# Substitutions in a nanobody against an SDR oxidoreductase

The target is an SDR family NAD(P)-dependent oxidoreductase from Lactobacillales.

Target sequence: MVKIGVVTGGTRGIGKRIVEQQLRHGNTIITTYGHNTKNAEEVTQDLRKYKGNFELRKVSVNDEKSQHELANFIRQKYGRIDFLVNNAGISISDFSLHLPLEEWERVLNINLTGTFMTVKFLVPLMLKSSNASIVNISSQVGLTGNHGQIAYSASKAGVNGITKSLAQELSRKNIRVNSVAPGFIETNMLGEMSDEELERKRSNVLLERFGKPEEIANVVDFLISERSSYVNSSIINVDGGRRF

Starting nanobody, numbered sequentially: QVQLVESGGGSVQAGGSLRLSCAASGTTYSLQVMGWFRQAPGKEREGVAALFTKSGKTYYADSVKGRFTVSLDNAKNTVYLQMNSLKPEDTALYYCAASEDADVLALDKEYYDYWGQGTQVTVSA

Predicted starting complex, target first:
Amino acid sequence: MVKIGVVTGGTRGIGKRIVEQQLRHGNTIITTYGHNTKNAEEVTQDLRKYKGNFELRKVSVNDEKSQHELANFIRQKYGRIDFLVNNAGISISDFSLHLPLEEWERVLNINLTGTFMTVKFLVPLMLKSSNASIVNISSQVGLTGNHGQIAYSASKAGVNGITKSLAQELSRKNIRVNSVAPGFIETNMLGEMSDEELERKRSNVLLERFGKPEEIANVVDFLISERSSYVNSSIINVDGGRRF
Amino acid sequence: QVQLVESGGGSVQAGGSLRLSCAASGTTYSLQVMGWFRQAPGKEREGVAALFTKSGKTYYADSVKGRFTVSLDNAKNTVYLQMNSLKPEDTALYYCAASEDADVLALDKEYYDYWGQGTQVTVSA
């Protein structure tokens, strides 16, 4: 009943809501952060209010040494992983003709290579579970594109490719692999826009509102659970219904 | 790696002004958002002002709107906080922070990857 899960990038936003929900279920969670050492103690205090067990570890998802150390820690202390949520990532907004190659590479290295690396090092521990699930957090823009997000869009399209390929490879190992593709979620990226831009974006959503991080976490919870036992190799939009 | 060093703090009478500076060094081309936070004794760090480095878009806490201005000098990789009409309740340790991710809540400390050591601002009545 108690599951052991890994959520990358679980100290803020969607990732944190996923971690909190799983801790409320009484699950054990290993979650990660990249560079925000100053905030790590505060997040640890915040998460102690939940009944589930957690580990908070500094991991650079695109770094082989970091991944190896994380895998060794989990193997020695817990011995298995029952679910993996690949959520760590970054977004860069810049017009494509002004985007330096280094910034393009950095987005791909974190979002795409980081997802691959996490899978590479942690799936061996998931083979020890009787019923495991991988959930990749992609994005609606990986399907549709978005102005000013060429590297981010490409990386998230690539993450959906990882989902499809990995599901085929792991189907006989009782490991399901799916993506969740969020639409516009309430963040200050929305506050970067004028009132007119916000209304234009909101009007392009059939539900006529932006999503909340907890609404993404609910779908992730479903995909982790046995209730989704026949959901595999899927890319699930959680976007309120995007026109276009 | 990015390092942030604040300067410009000090003591001032209510109604006065101060200008804080935050010099960034290292791989600064990766920074998407730079912001100012403050922590009064016994309180949590709270967002004060932030600036998106590409668009120049700025954000301010309601308590400082119209009094504080955040700006960026790209040539010097330095973000500034001009604080005017200072009040005793502005007394705090002021931190500079930066994020390599553009998809953030700009005044939410959880979204910032790098932090300075802080500079003290004291406003006497």

All structures and outcomes here are predictions from a model, plausible but untested by experiment.

## Trial 1

If S to Y at position 55 and Y to L at position 59 enter the binder's CDR2, is the complex more or less stable?

Result: Less stable, the model predicts. Y55 rests against target S93 but gives up serine's hydrogen bond to target E192. L59 loses tyrosine's packing and hydrogen bond with the target's G191 backbone. Either loss may matter.

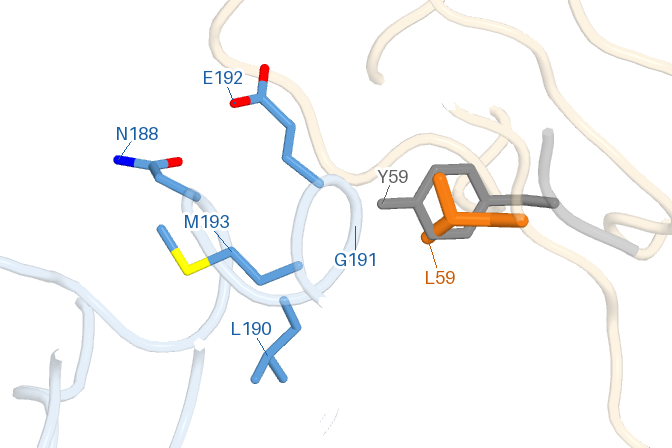
Y to L at position 59, old side chain gray and new orange, with target L190, G191 and E192 in blue. The close-ups each come from a single predicted structure, whose polar contacts are dashed; a bond that most other predictions lack is treated as absent in the text.

## Trial 2

Is there any binding benefit from Y to F at position 59 with Y to R at position 111?

Result: None; the pair is a large predicted liability. F59 still touches target G191 but lacks the hydrogen-bonding hydroxyl. In CDR3, R111 keeps tyrosine's contacts with target R12 and adds target T187, but its positive charge probably repels R12.

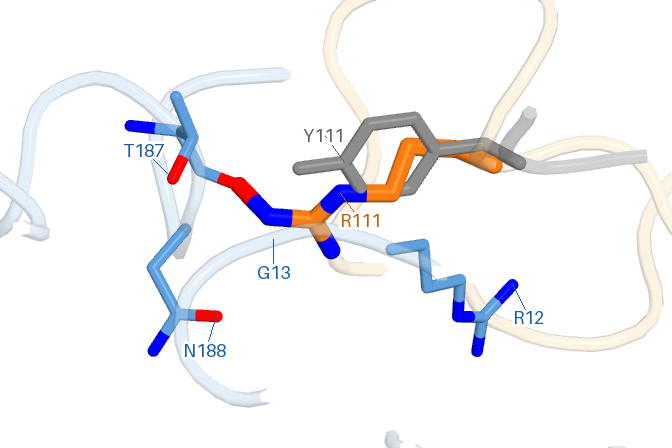
Y to R at position 111, with target R12 and T187.

## Trial 3

Does Y to L at position 111 with D to N at position 113 improve on the baseline?

Result: No, it is a major predicted setback. In the baseline, binder Y111 lies against target R12 while binder D113 pairs with its charge. The variant cannot be placed reliably, so disruption around R12 is only an inference.

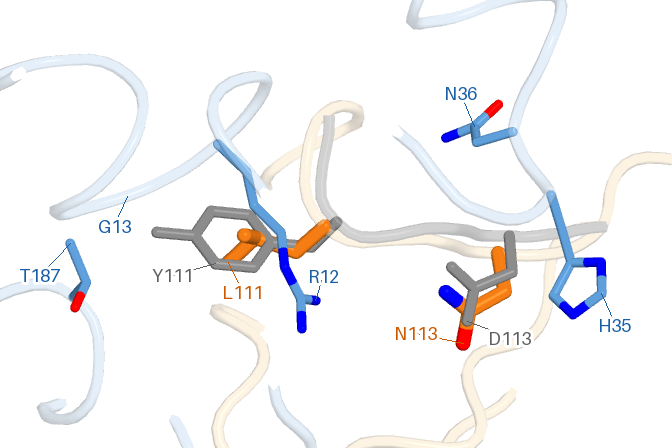
Y to L at position 111 and D to N at position 113, with target R12 and N36.

## Trial 4

With Q to H at position 32 and K to P at position 109, is the nanobody predicted to bind more strongly?

Result: No, weaker binding is expected. In CDR1, H32 keeps contact with target I92 and adds hydrogen bonds to target E103 and R106. In CDR3, proline removes the salt bridge to target E42 and restricts the backbone, which may outweigh those gains.

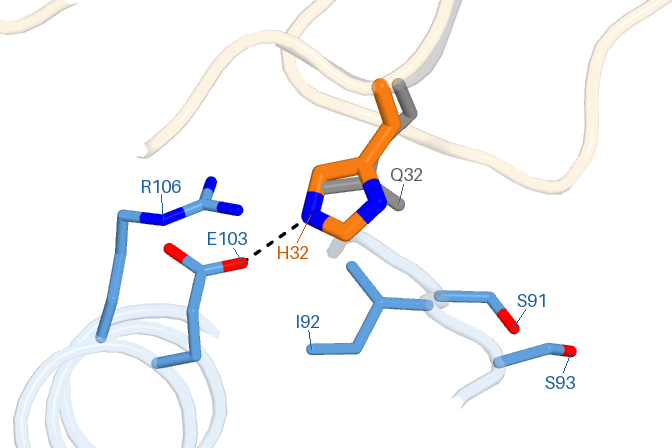
Q to H at position 32, with target I92, E103 and R106.

## Trial 5

Is binding lost with Y to I at position 111 and Y to T at position 112?

Result: Yes, predicted binding declines sharply. The original tyrosines bond through their backbones to target R12 and N36. Two beta-branched replacements might distort this stretch, but the model offers no dependable structure to check.

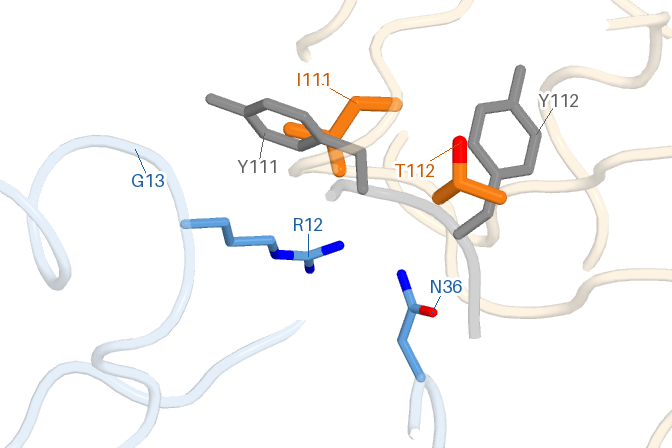
Y to I at position 111 and Y to T at position 112, with target R12 and N36.

## Trial 6

Is E to M at position 100 with Y to Q at position 111 favourable or unfavourable for binding?

Result: Unfavourable, by prediction. In CDR3, M100 settles against target R106, which glutamate only grazes. Binder Q111 keeps the backbone bond to target R12 but loses the ring's packing, a plausible cost.

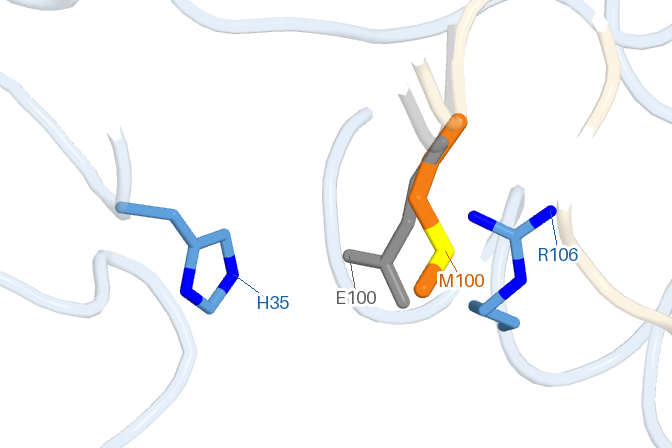
E to M at position 100, with target H35 and R106.

## Trial 7

Do A to T at position 102 and Y to H at position 112, both in CDR3, make the complex more or less stable?

Result: Less stable in the model. T102 keeps alanine's contacts with target S91 and I92 and adds a hydrogen bond to S91. H112 retains the backbone bond to target N36. These contacts do not explain the decline.

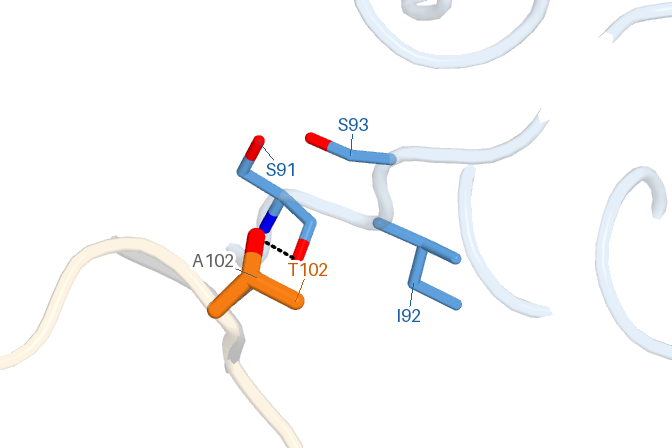
A to T at position 102, with target S91, I92 and S93.

## Trial 8

Does binding benefit from E to D at position 100 with A to D at position 102?

Result: Yes, there is a predicted benefit, and this becomes the baseline. The shorter D100 forms a salt bridge with target R106 that glutamate misses. D102 keeps alanine's contacts and adds hydrogen bonds to target S91 and S93, whose polar groups suit a carboxylate. Either substitution could drive the gain.

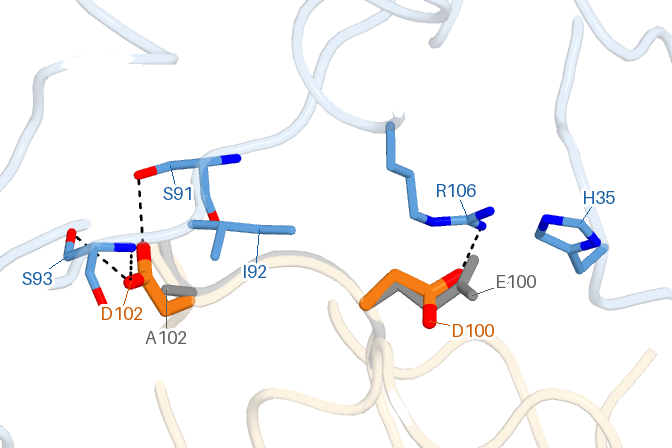
E to D at position 100 and A to D at position 102, with target S91, S93 and R106.

## Trial 9

Is the baseline improved by D to S at position 101 with D to Y at position 102?

Result: No, the predicted setback is large. S101 keeps its bond to the target's S91 backbone but loses the salt bridge to target R12 and contact with I90. Y102 reaches target E192 but surrenders aspartate's side-chain bonds to S91 and S93. A bulky ring may fit this loop poorly.

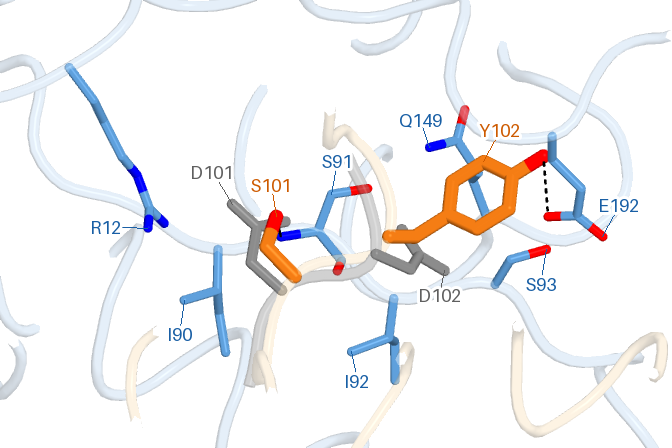
D to S at position 101 and D to Y at position 102, with target R12, S91, S93 and E192.

## Trial 10

Is stronger binding expected from L to R at position 105 with E to Y at position 110?

Result: Yes, modelled binding strengthens, and both CDR3 substitutions join the baseline. R105 keeps leucine's contact with target T187 but loses L190. Y110 trades a salt bridge with target K16 for packing along target N39, E42 and V43, a hydrogen bond to D46 and a backbone bond to R12. A neutral ring plausibly suits this acidic helix better than glutamate.

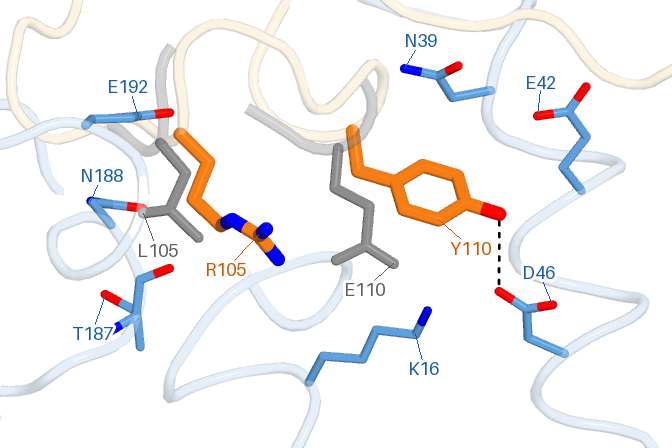
E to Y at position 110 and L to R at position 105, with target K16, E42, D46 and T187.

## Trial 11

Do D to V at position 101 and L to N at position 107 cost any binding?

Result: Yes, computed binding falls steeply. V101 still touches target I90, but its nonpolar side chain cannot bond to the S91 backbone. Binder K54 also loses its salt bridges to target D94 and E103. Neither residue at binder position 107 makes lasting target contact, though an indirect effect is possible.

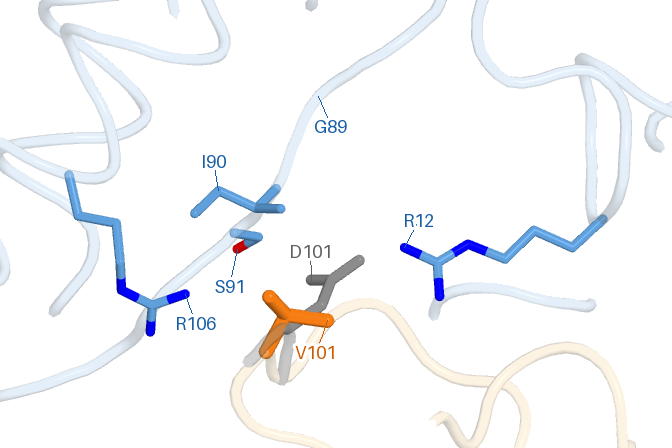
D to V at position 101, with target I90 and S91.

## Trial 12

Is S to R at position 55 with D to S at position 101 favourable or unfavourable?

Result: Favourable in the model, so both enter the baseline. Binder S55 has no lasting contact by this stage, whereas the longer R55 lies against target E192 and forms a salt bridge with E197. S101 preserves aspartate's contacts with target I90 and S91. Its acceptance here suggests that Y102 is the main problem in trial 9, although the backgrounds differ.

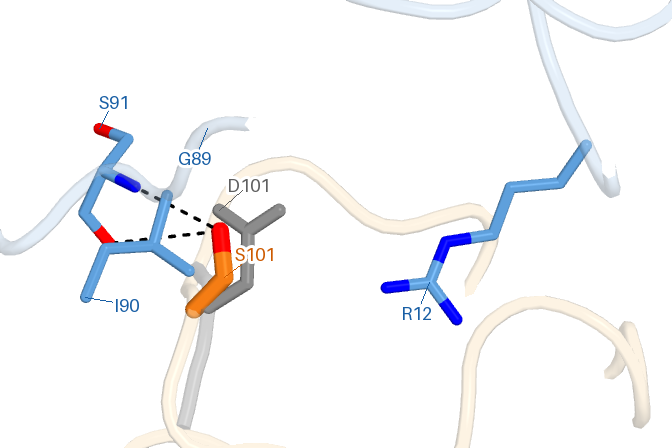
D to S at position 101, with target R12, I90 and S91.

## Trial 13

With Y to M at position 111 and Y to I at position 114, is the complex more or less stable?

Result: It is predicted to be less stable. M111 still meets target R12, adding a backbone bond, and I114 still meets target H35. However, binder S30, R45 and Y110 lose hydrogen bonds, so the rings may help position the wider interface.

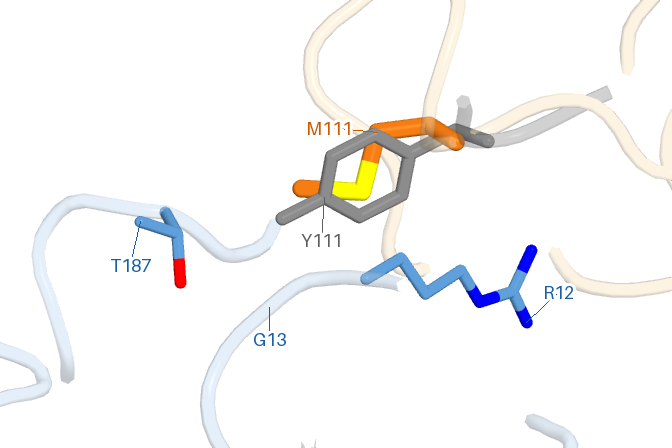
Y to M at position 111, with target R12, G13 and T187.

## Trial 14

Is there any benefit from V to L at position 33 with Y to E at position 110?

Result: None; the model predicts a severe liability. Position 33, in CDR1, makes no sustained target contact either way. E110 regains the salt bridge to target K16 but loses target E42, V43 and D46. Together with trial 10, this points to a preference for tyrosine, though neither trial isolates it.

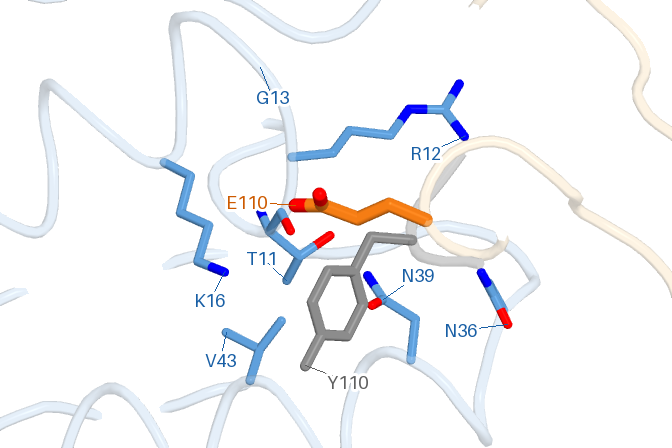
Y to E at position 110, with target R12, K16, N39 and V43.

## The best design and what the target wants

The design from trial 12 is the best overall, predicted to bind far better than the start. It carries R55, D100, S101, D102, R105 and Y110.

Final sequence: QVQLVESGGGSVQAGGSLRLSCAASGTTYSLQVMGWFRQAPGKEREGVAALFTKRGKTYYADSVKGRFTVSLDNAKNTVYLQMNSLKPEDTALYYCAASDSDDVRALDKYYYDYWGQGTQVTVSA

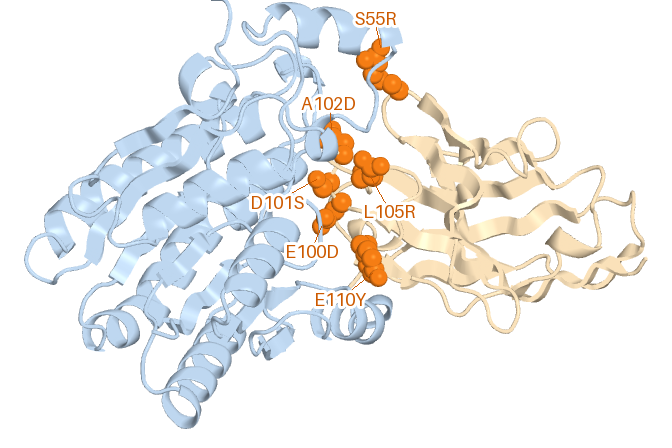
The final complex, target pale blue and binder pale orange, with side chains that differ from the start as orange spheres.

Substitutions always come in pairs here, so individual preferences are inferred. CDR3 carries much of the interface. The predictions favour short acids at binder positions 100 and 102, facing target R106 and the S91 to S93 loop, with a small polar residue between them. They favour tyrosine at 110, along the target's acidic helix, and at 111, which joins binder D113 around target R12. Positive side chains suit binder positions 55 and 109, opposite target E197 and E42, while binder Y59 offers a hydroxyl to the target's G191 backbone. Binder R105 has no clear role.

The predictions argue against a bulky ring at binder position 102, valine at 101, proline at 109 and an acid at 110. Every tested design replacing binder Y59, Y111, Y112 or Y114 also fares worse, even when it gains new contacts.